Design review of a minibinder against an archaeal DUF3800 protein

The starting design was a 76-residue minibinder that lay with its second and third helices against an archaeal DUF3800 domain-containing protein. All structures and binding effects described here were predicted, not measured.

Target sequence: MERYVYIDETGDLGEKGSRYFIITAIWVNNPAVLDRMIKNARRNKFKKELKKAQEIKANKSSPQLIEDLLKKLEVIEEFHAQSIILKKEDLHSKFLLGDKHKLYNFVCGRLGTIATDSRSLIVRIDRSKGKQSLVDDFNHYMESTFREGNHAREVEIYHSWSQSWSGLQLADVVSWAVFCKFEHGNDHYFRLIEKKIDISHIWK

Starting design: MKKEIKEAKKKAKEVIEELKKNYDADKFYKALFYVAELANEAEPISEEDAEELEALADYLYKEAEEIKERYKRRRR

Modelled complex:
Amino acid sequence: MERYVYIDETGDLGEKGSRYFIITAIWVNNPAVLDRMIKNARRNKFKKELKKAQEIKANKSSPQLIEDLLKKLEVIEEFHAQSIILKKEDLHSKFLLGDKHKLYNFVCGRLGTIATDSRSLIVRIDRSKGKQSLVDDFNHYMESTFREGNHAREVEIYHSWSQSWSGLQLADVVSWAVFCKFEHGNDHYFRLIEKKIDISHIWK
Amino acid sequence: MKKEIKEAKKKAKEVIEELKKNYDADKFYKALFYVAELANEAEPISEEDAEELEALADYLYKEAEEIKERYKRRRR
């Protein structure tokens, strides 16, 4: 069974800014369902809102659009989401604090330890300027971790632009729902998807 | 934490020797983040233990980066 994973982040890794940094992965068996969701939103109910948008970004979207997308994701039978939560006040390591790339790799690598049963995985990670210098080494680490955790024979990891991939845009929407819950204490969006998402904290 | 530190040091040395034979980013990062996580957990309990584990993480990182660069040059 081939599965598709889309990974995005919300929050800031710096000392200033958000209290939380969140990495979210969403899992589906058929990406075409996600493509249809985005296409329908752009052509129908949210056409005016999305007329000039190259991609859907949750923090620039109306509550109604976010709610619509989350409700539609929740009813997809095979859809699953996983979020890794880093509360920055629990981060003490000078080693991790000294380099945002190390910290990002540390948090993102925790996704690979969450077991799912997949035979072949295609993983797409939203591209980031800061992560490019470590891409090849990080991909090997992530590939091995996903292979072990999912009993997968094949794992392919791509760093892709979210404007080209509906799954990355929807991962952004799910990640935003989780961010609103933890950072702002507002679980309105999170409640729409909560039965389909597993939350893991780096430190409890 | 003294027992965990001793185990972490042993693990780091073993991983470095394995990396010298054949560089493997998976083994490198797993060991590195194991040590870094222990250092983070130690900080509120014992600053001395946390400093020792932080130094171990730095050591492992520097040794592995040197091995990695030597390995890449041999492959070019």
């Amino acid at each position: 069974m081939e599965r598709y994973v889309y990974i995005d982040e919300t929050g800031d890794l710096g000392e200033k800014g958000s209290r939380y940094f969140i990495i979210t992965a969403i899992w589906v068996n058929n990406p075409a369902v996600l493509d249809r969701m985005i296409k329908n939103a752009r052509r129908n109910k949210f056409k005016k809102e999305l007329k000039k948008a190259q991609e859907i970004k949750a923090n620039k979207s109306s509550p109604q659009l976010i709610e619509d997308l989350l409700k539609k994701l929740e009813v997809i039978e095979e859809f699953h989401a996983q979020s890794i939560i880093l509360k920055k006040e629990d981060l003490h390591s000078k080693f991790l604090l000294g380099d945002k790339h190390k910290l990002y790799n540390f948090v993102c690598g925790r996704l690979g330890t969450i077991a799912t049963d997949s035979r072949s995985l295609i993983v797409r990670i939203d591209r980031s300027k800061g992560k490019q210098s470590l891409v090849d080494d990080f991909n090997h680490y992530m590939e091995s971790t996903f292979r072990e955790g999912n009993h997968a024979r094949e794992v392919e990891i791509y760093h892709s632009w979210s404007q080209s991939w509906s799954g990355l845009q929807l991962a952004d929407v799910v990640s935003w729902a989780v961010f609103c819950k933890f950072e702002h204490g507002n679980d309105h969006y999170f409640r729409l998807i909560e039965k389909k998402i597993d939350i893991s904290h780096i430190w409890k | 934490m003294k027992k965990e530190i001793k185990e972490a040091k042993k693990k780091a040395k073993e991983v470095i020797e394995e990396l010298k034979k054949n560089y493997d980013a998976d083994k490198f990062y797993k060991a590195l983040f194991y040590v870094a996580e222990l250092a983070n957990e130690a900080e509120p309990i014992s600053e001395e233990d946390a400093e020792e584990l932080e130094a171990l993480a730095d050591y492992l990182y520097k040794e592995a980066e040197e091995i990695k660069e030597r390995y890449k040059r041999r492959r070019r």

The binder's second helix ran from the target helix bearing Asp137, Tyr141 and Glu148, across target Phe106, to the target loop at Leu91 to Ser93. Its third helix covered target Lys94 and Phe95. Each variant was made from the best design so far, called the reference, and compared with it.

The first variant combined Tyr29→Lys and Tyr61→Lys. Tyr29 had rested on target Asp137 and Tyr141, and Tyr61 on target Phe95 and Lys102. Predicted affinity was far lower, and no reliable binding position emerged. Replacing aromatic packing with charge probably hurt, though neither substitution could be blamed individually.

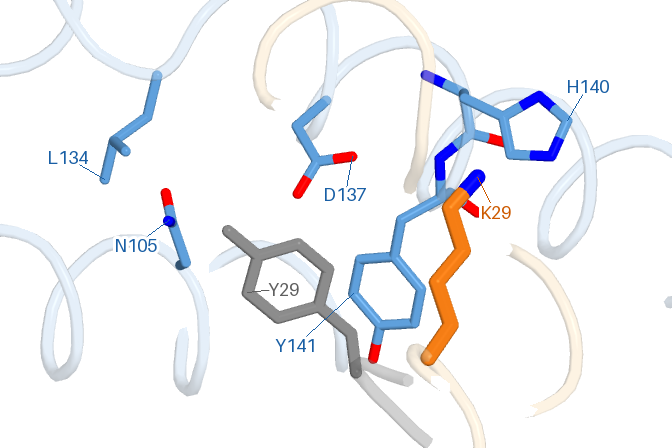
Tyr29→Lys laid onto the earlier pose, with the old side chain gray, the new one orange and target residues, including Asp137 and Tyr141, blue. Throughout, dashed lines are the polar contacts of just the one model drawn; only those that persist from model to model count as bonds in the text.

Asp58→Ile changed a third-helix residue that only grazed target Phe95. Predicted affinity was lower. Isoleucine made the same marginal contact, so the contacts did not explain the loss.

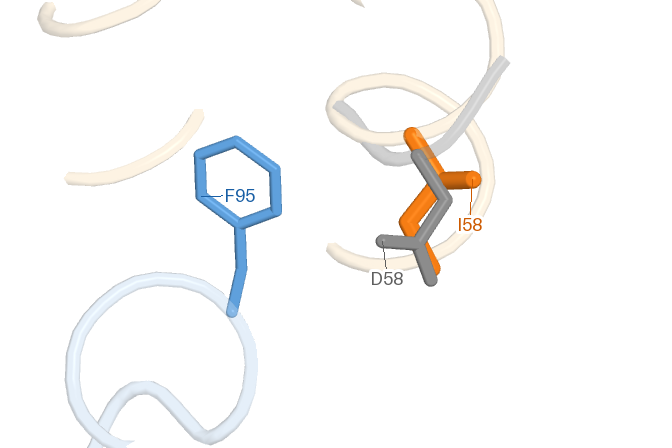
Asp58→Ile beside target Phe95.

Asn40→Trp replaced a second-helix residue that hydrogen-bonded to the backbone of target Asp90, His92 and Ser93 and nestled against Leu91 and Trp203. This variant had far lower predicted affinity and could not be placed with confidence. The bulky indole probably could neither fit the site nor reproduce the amide's bonds.

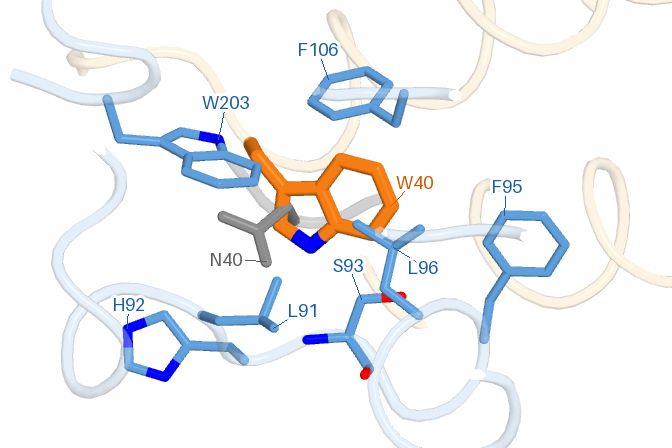
Asn40→Trp among target Leu91, His92, Ser93 and Trp203.

Glu43→Arg reversed a charge lying against target His92. Predicted affinity was essentially unchanged, and the substitution was not kept. Arginine held that contact but neared target Lys94, which gained a salt bridge to binder Glu51; the repulsion and attraction may have cancelled.

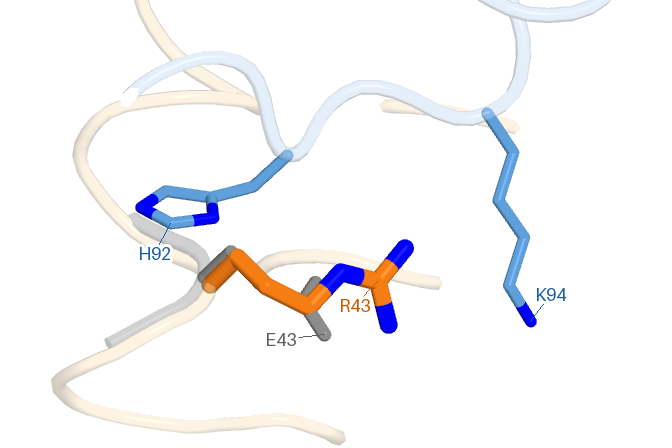
Glu43→Arg with target His92 and Lys94.

Glu54→Asp shortened a third-helix side chain that hydrogen-bonded to target Ser93 and the backbone of Lys94 and Phe95. Predicted affinity was higher, and this became the reference. Aspartate kept those bonds and added packing on target Phe95, while binder Phe33 reached target Phe138 and binder Lys68 settled against target Asp137. The shorter acid may have allowed closer seating.

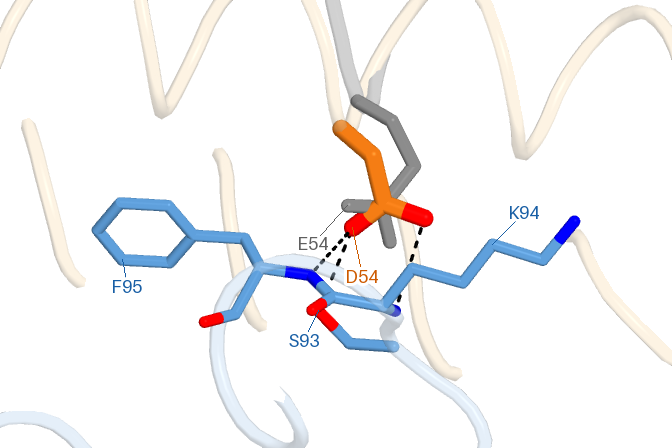
Glu54→Asp with target Ser93, Lys94 and Phe95.

Asp26→Arg altered a second-helix residue that hydrogen-bonded to target Ser144 and sat near the likewise negative Glu148. Predicted affinity hardly moved, so the reference stood. Arginine kept the hydrogen bond and formed a salt bridge with target Glu148, but better charge pairing brought no evident gain here.

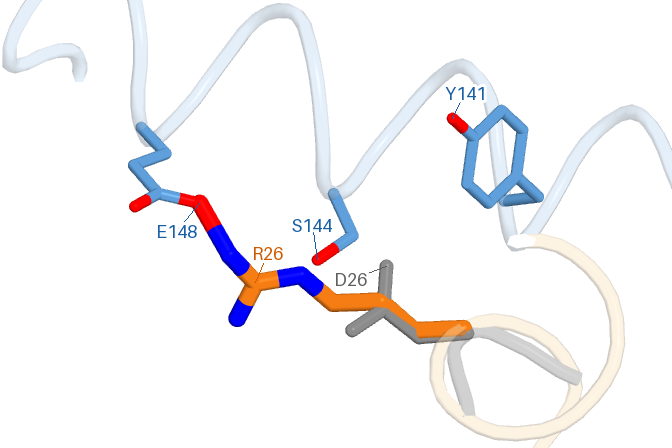
Asp26→Arg near target Tyr141, Ser144 and Glu148.

Ala57→Val enlarged a third-helix residue resting on target Phe95. The result was lower predicted affinity. Valine still touched the ring, but binder Tyr29 and Phe33 both lost target Phe138, suggesting that the extra bulk disturbed seating farther along the interface.

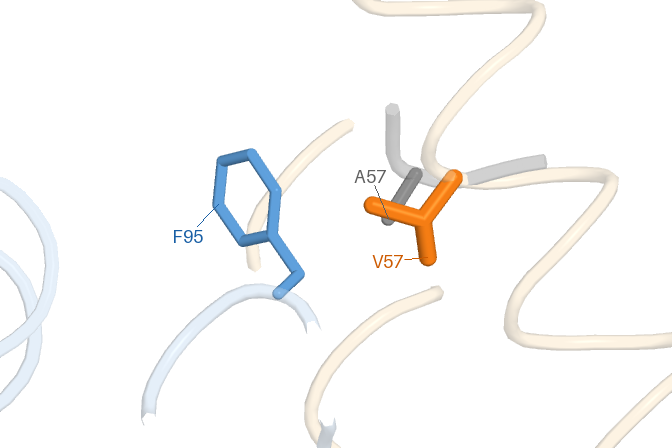
Ala57→Val against target Phe95.

Tyr29→Met replaced a ring that, in the reference, hydrogen-bonded to target Asp137 and lay against Phe138 and Tyr141. Predicted affinity came out lower. Methionine retained only target Tyr141, and binder Phe33 lost target Phe138. A flexible thioether apparently could not stand in for tyrosine's flat face and hydroxyl.

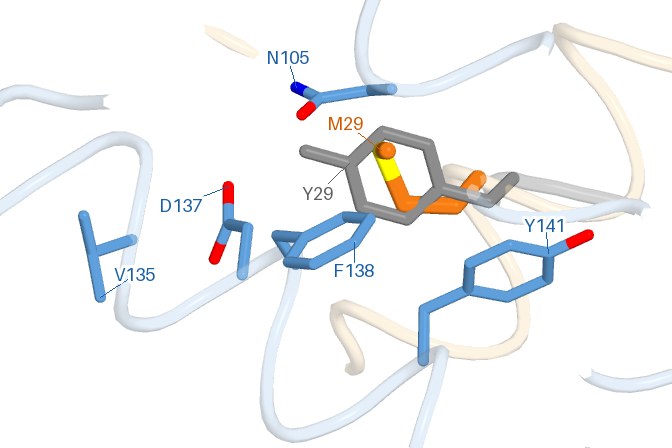
Tyr29→Met with target Asp137, Phe138 and Tyr141.

Asn40→Tyr exchanged the amide bonded to the target backbone around His92 for a phenol. Predicted affinity was far lower, with no dependable pose. As with tryptophan, the ring was probably too large and wrongly shaped for those bonds.

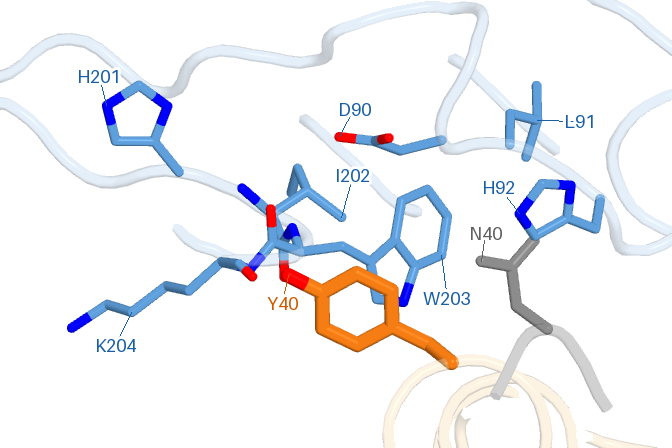
Asn40→Tyr laid onto the earlier pose, near target Asp90, His92 and Trp203.

Glu37→Lys reversed a second-helix charge that lay on target Phe106 and formed a salt bridge with Arg110. Higher predicted affinity made this the reference, now carrying Asp54 and Lys37. Lysine kept the Phe106 contact, presumably through its hydrocarbon stem, and lost the salt bridge. These contacts did not account for the gain.

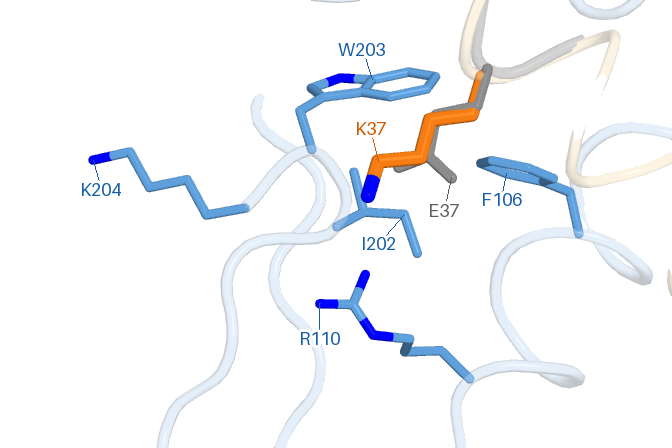
Glu37→Lys near target Phe106, Arg110 and Trp203.

Phe33→Glu and Asn40→Val came together. Phe33 had sat among target Asn105, Phe106, Phe138 and Tyr141, while Asn40 bonded to the target loop. The pair gave far lower predicted affinity and no trustworthy complex. A charge in an aromatic patch or the loss of the amide could each have been responsible.

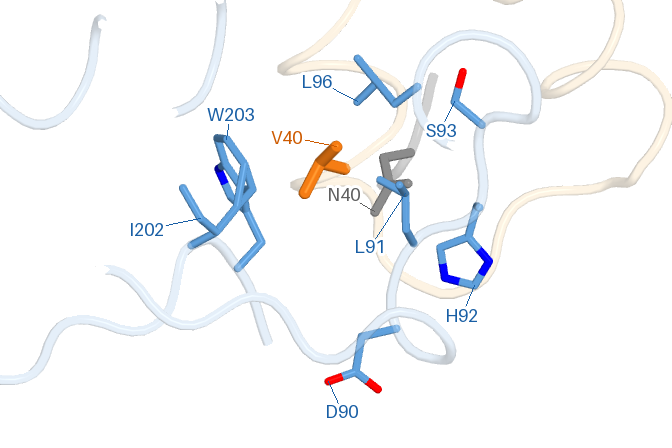
Asn40→Val with target Asp90, His92, Ser93 and Trp203.

Asp54→Tyr was paired with Asp58→Ile. Asp54 had bonded to target Ser93 through Phe95, whereas Asp58 only brushed target Phe95 and Lys102. Predicted affinity was far lower, and the binder's placement was uncertain. Losing the carboxylate at 54 was a plausible cause, but Ile58 had already been unfavorable alone.

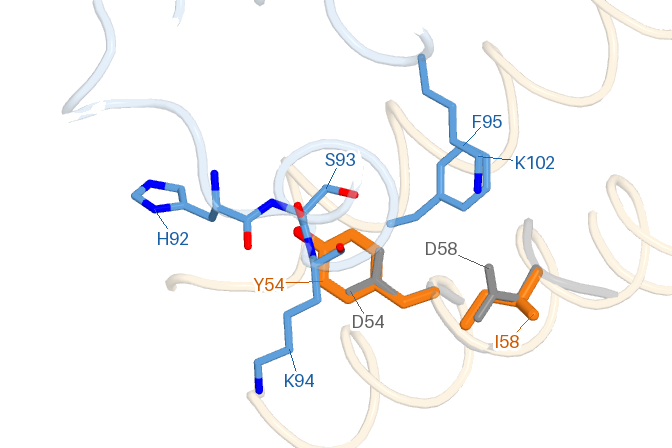
Asp54→Tyr and Asp58→Ile laid onto the earlier pose, near target Ser93, Phe95 and Lys102.

Glu41→Trp changed a second-helix residue with no consistent target partner. Predicted affinity proved far lower. The binder shifted, with tryptophan merely skimming target Arg110, His201 and Trp203. Binder Val35 and Ala36 gained packing, but Tyr23 and Asp26 lost their hydrogen bonds to target Asp137 and Ser144. The shift seemingly cost more than it returned.

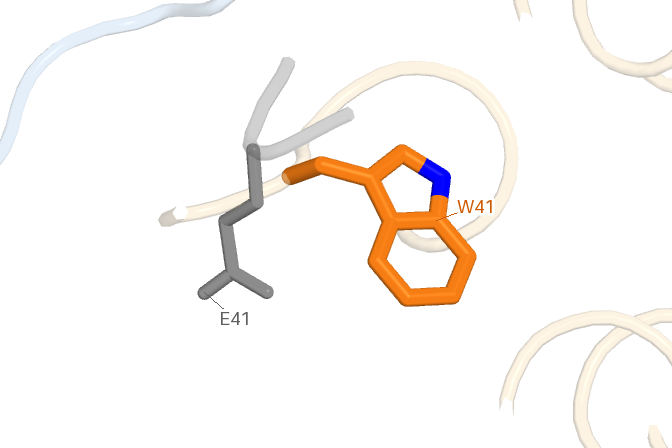
Glu41→Trp with the old binder laid onto the new pose and no target residue near enough to draw.

Asn40→Gln lengthened the amide bonded to target Asp90, His92 and Ser93 by one methylene. Predicted affinity was far lower. The backbone bonds survived, but packing on target Ser93 did not; binder Tyr29 and Phe33 also lost target Phe138, and Tyr29 its bond to target Asp137. Length therefore appeared to matter as well as chemistry.

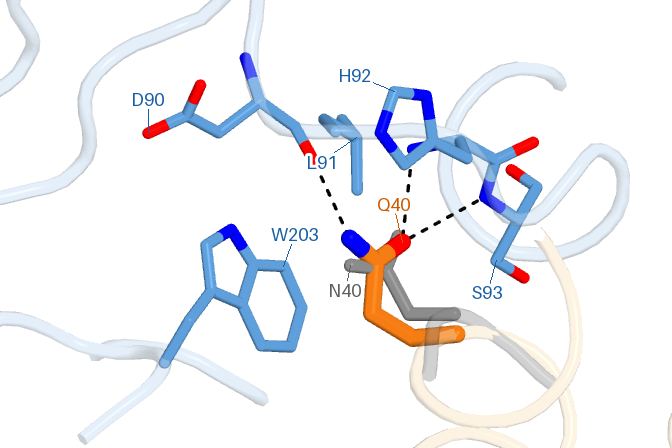
Asn40→Gln with target Asp90, His92, Ser93 and Trp203.

Ala57→Ile put a branched chain in place of the methyl touching target Phe95. Far lower predicted affinity followed, without a credible pose. Together with the valine result, this suggested that there was little spare room over the ring.

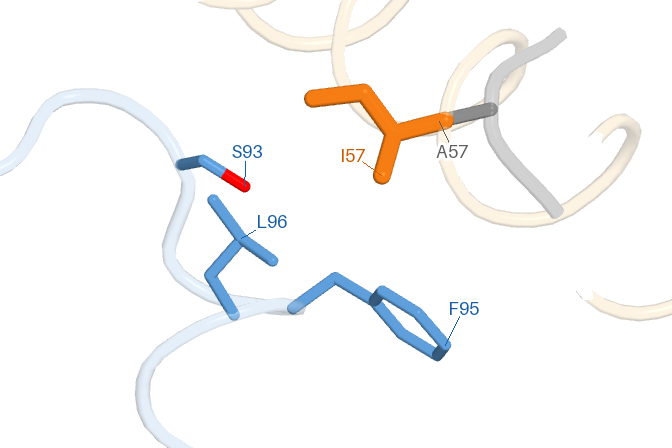
Ala57→Ile near target Ser93, Phe95 and Leu96.

Asp54→Glu restored the original residue where aspartate bonded to target Ser93, Lys94 and Phe95. Predicted affinity was far lower, and no binding position could be trusted. The direction matched the earlier preference for the shorter acid, but the size was unexplained, since the starting design had docked with glutamate.

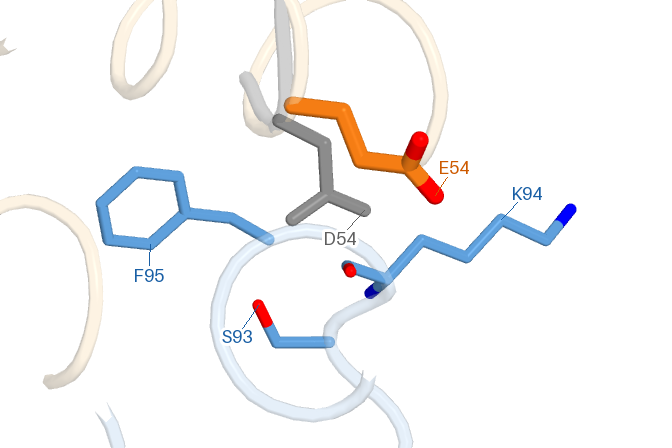
Asp54→Glu laid onto the earlier pose, beside target Ser93, Lys94 and Phe95.

Asp26→Arg was combined with Glu43→Gln. Asp26 had bonded to target Ser144 near Glu148, and Glu43 had leaned on target His92. Predicted affinity was higher, and both were carried forward. Arginine lay on target Tyr141 and Ser144, hydrogen-bonded to Thr145 and paired with Glu148. Glutamine stayed on target His92, and binder Ala25 gained target Tyr141. Better charge matching may have helped, but neither substitution earned sole credit: Arg26 alone had been neutral before Lys37 was present, and Gln43 was never tried alone.

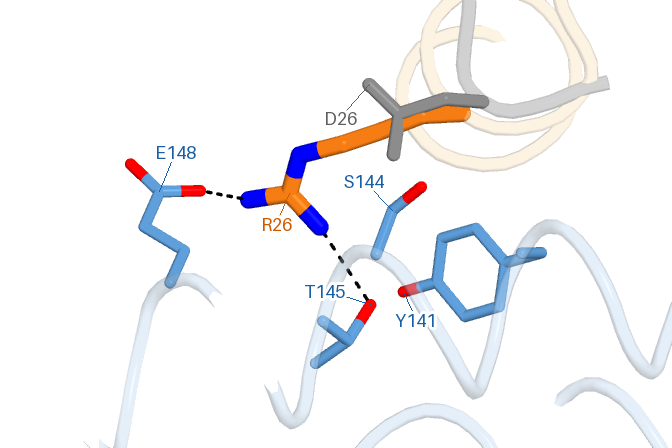
Asp26→Arg with target Tyr141, Ser144, Thr145 and Glu148.

Lys68→Gln neutralized a third-helix residue that touched target Asp137 and formed a salt bridge with it. Predicted affinity stayed about level, and lysine was retained. Glutamine hydrogen-bonded to the same aspartate, which may have compensated.

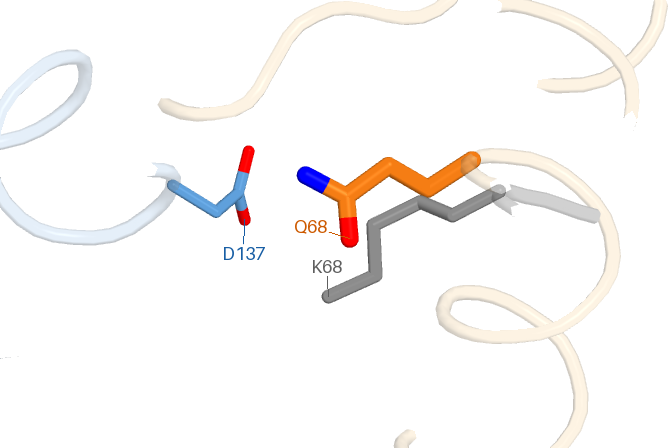
Lys68→Gln beside target Asp137.

The best design carried Asp26→Arg, Glu37→Lys, Glu43→Gln and Glu54→Asp. Its predicted affinity was far higher than the starting design's, and its interface was modelled with confidence.

Final design: MKKEIKEAKKKAKEVIEELKKNYDARKFYKALFYVAKLANEAQPISEEDAEELDALADYLYKEAEEIKERYKRRRR

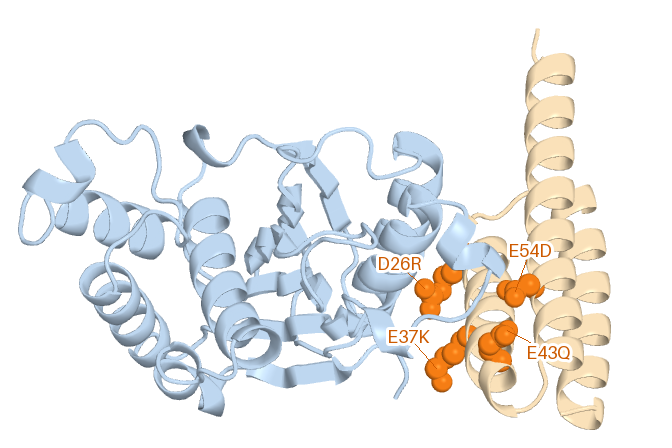
The final complex, with the target pale blue, the binder pale orange and side chains that differ from the start as orange spheres.

Overall, the predictions favored short polar side chains against the target's Asp90 to Phe95 stretch: asparagine at binder position 40 and aspartate at 54, both bonding to backbone. They favored a small alanine at 57 over target Phe95, and tyrosine at 29 against target Asp137, Phe138 and Tyr141. Binder Phe33 and Tyr61 supplied further aromatic packing, though each was changed only as part of a pair. Lysine was preferred to glutamate at 37, and Arg26 with Gln43 to the original acids, while 68 accepted lysine or glutamine.

The predictions disfavored larger side chains at 40, 54 and 57, even by one methylene at the first two, as well as isoleucine at 58, tryptophan at 41 and variants that traded interface aromatics for charges. Salt bridges alone were a poor guide to predicted affinity, and a close fit to the target's loop and aromatic patch appeared to matter more.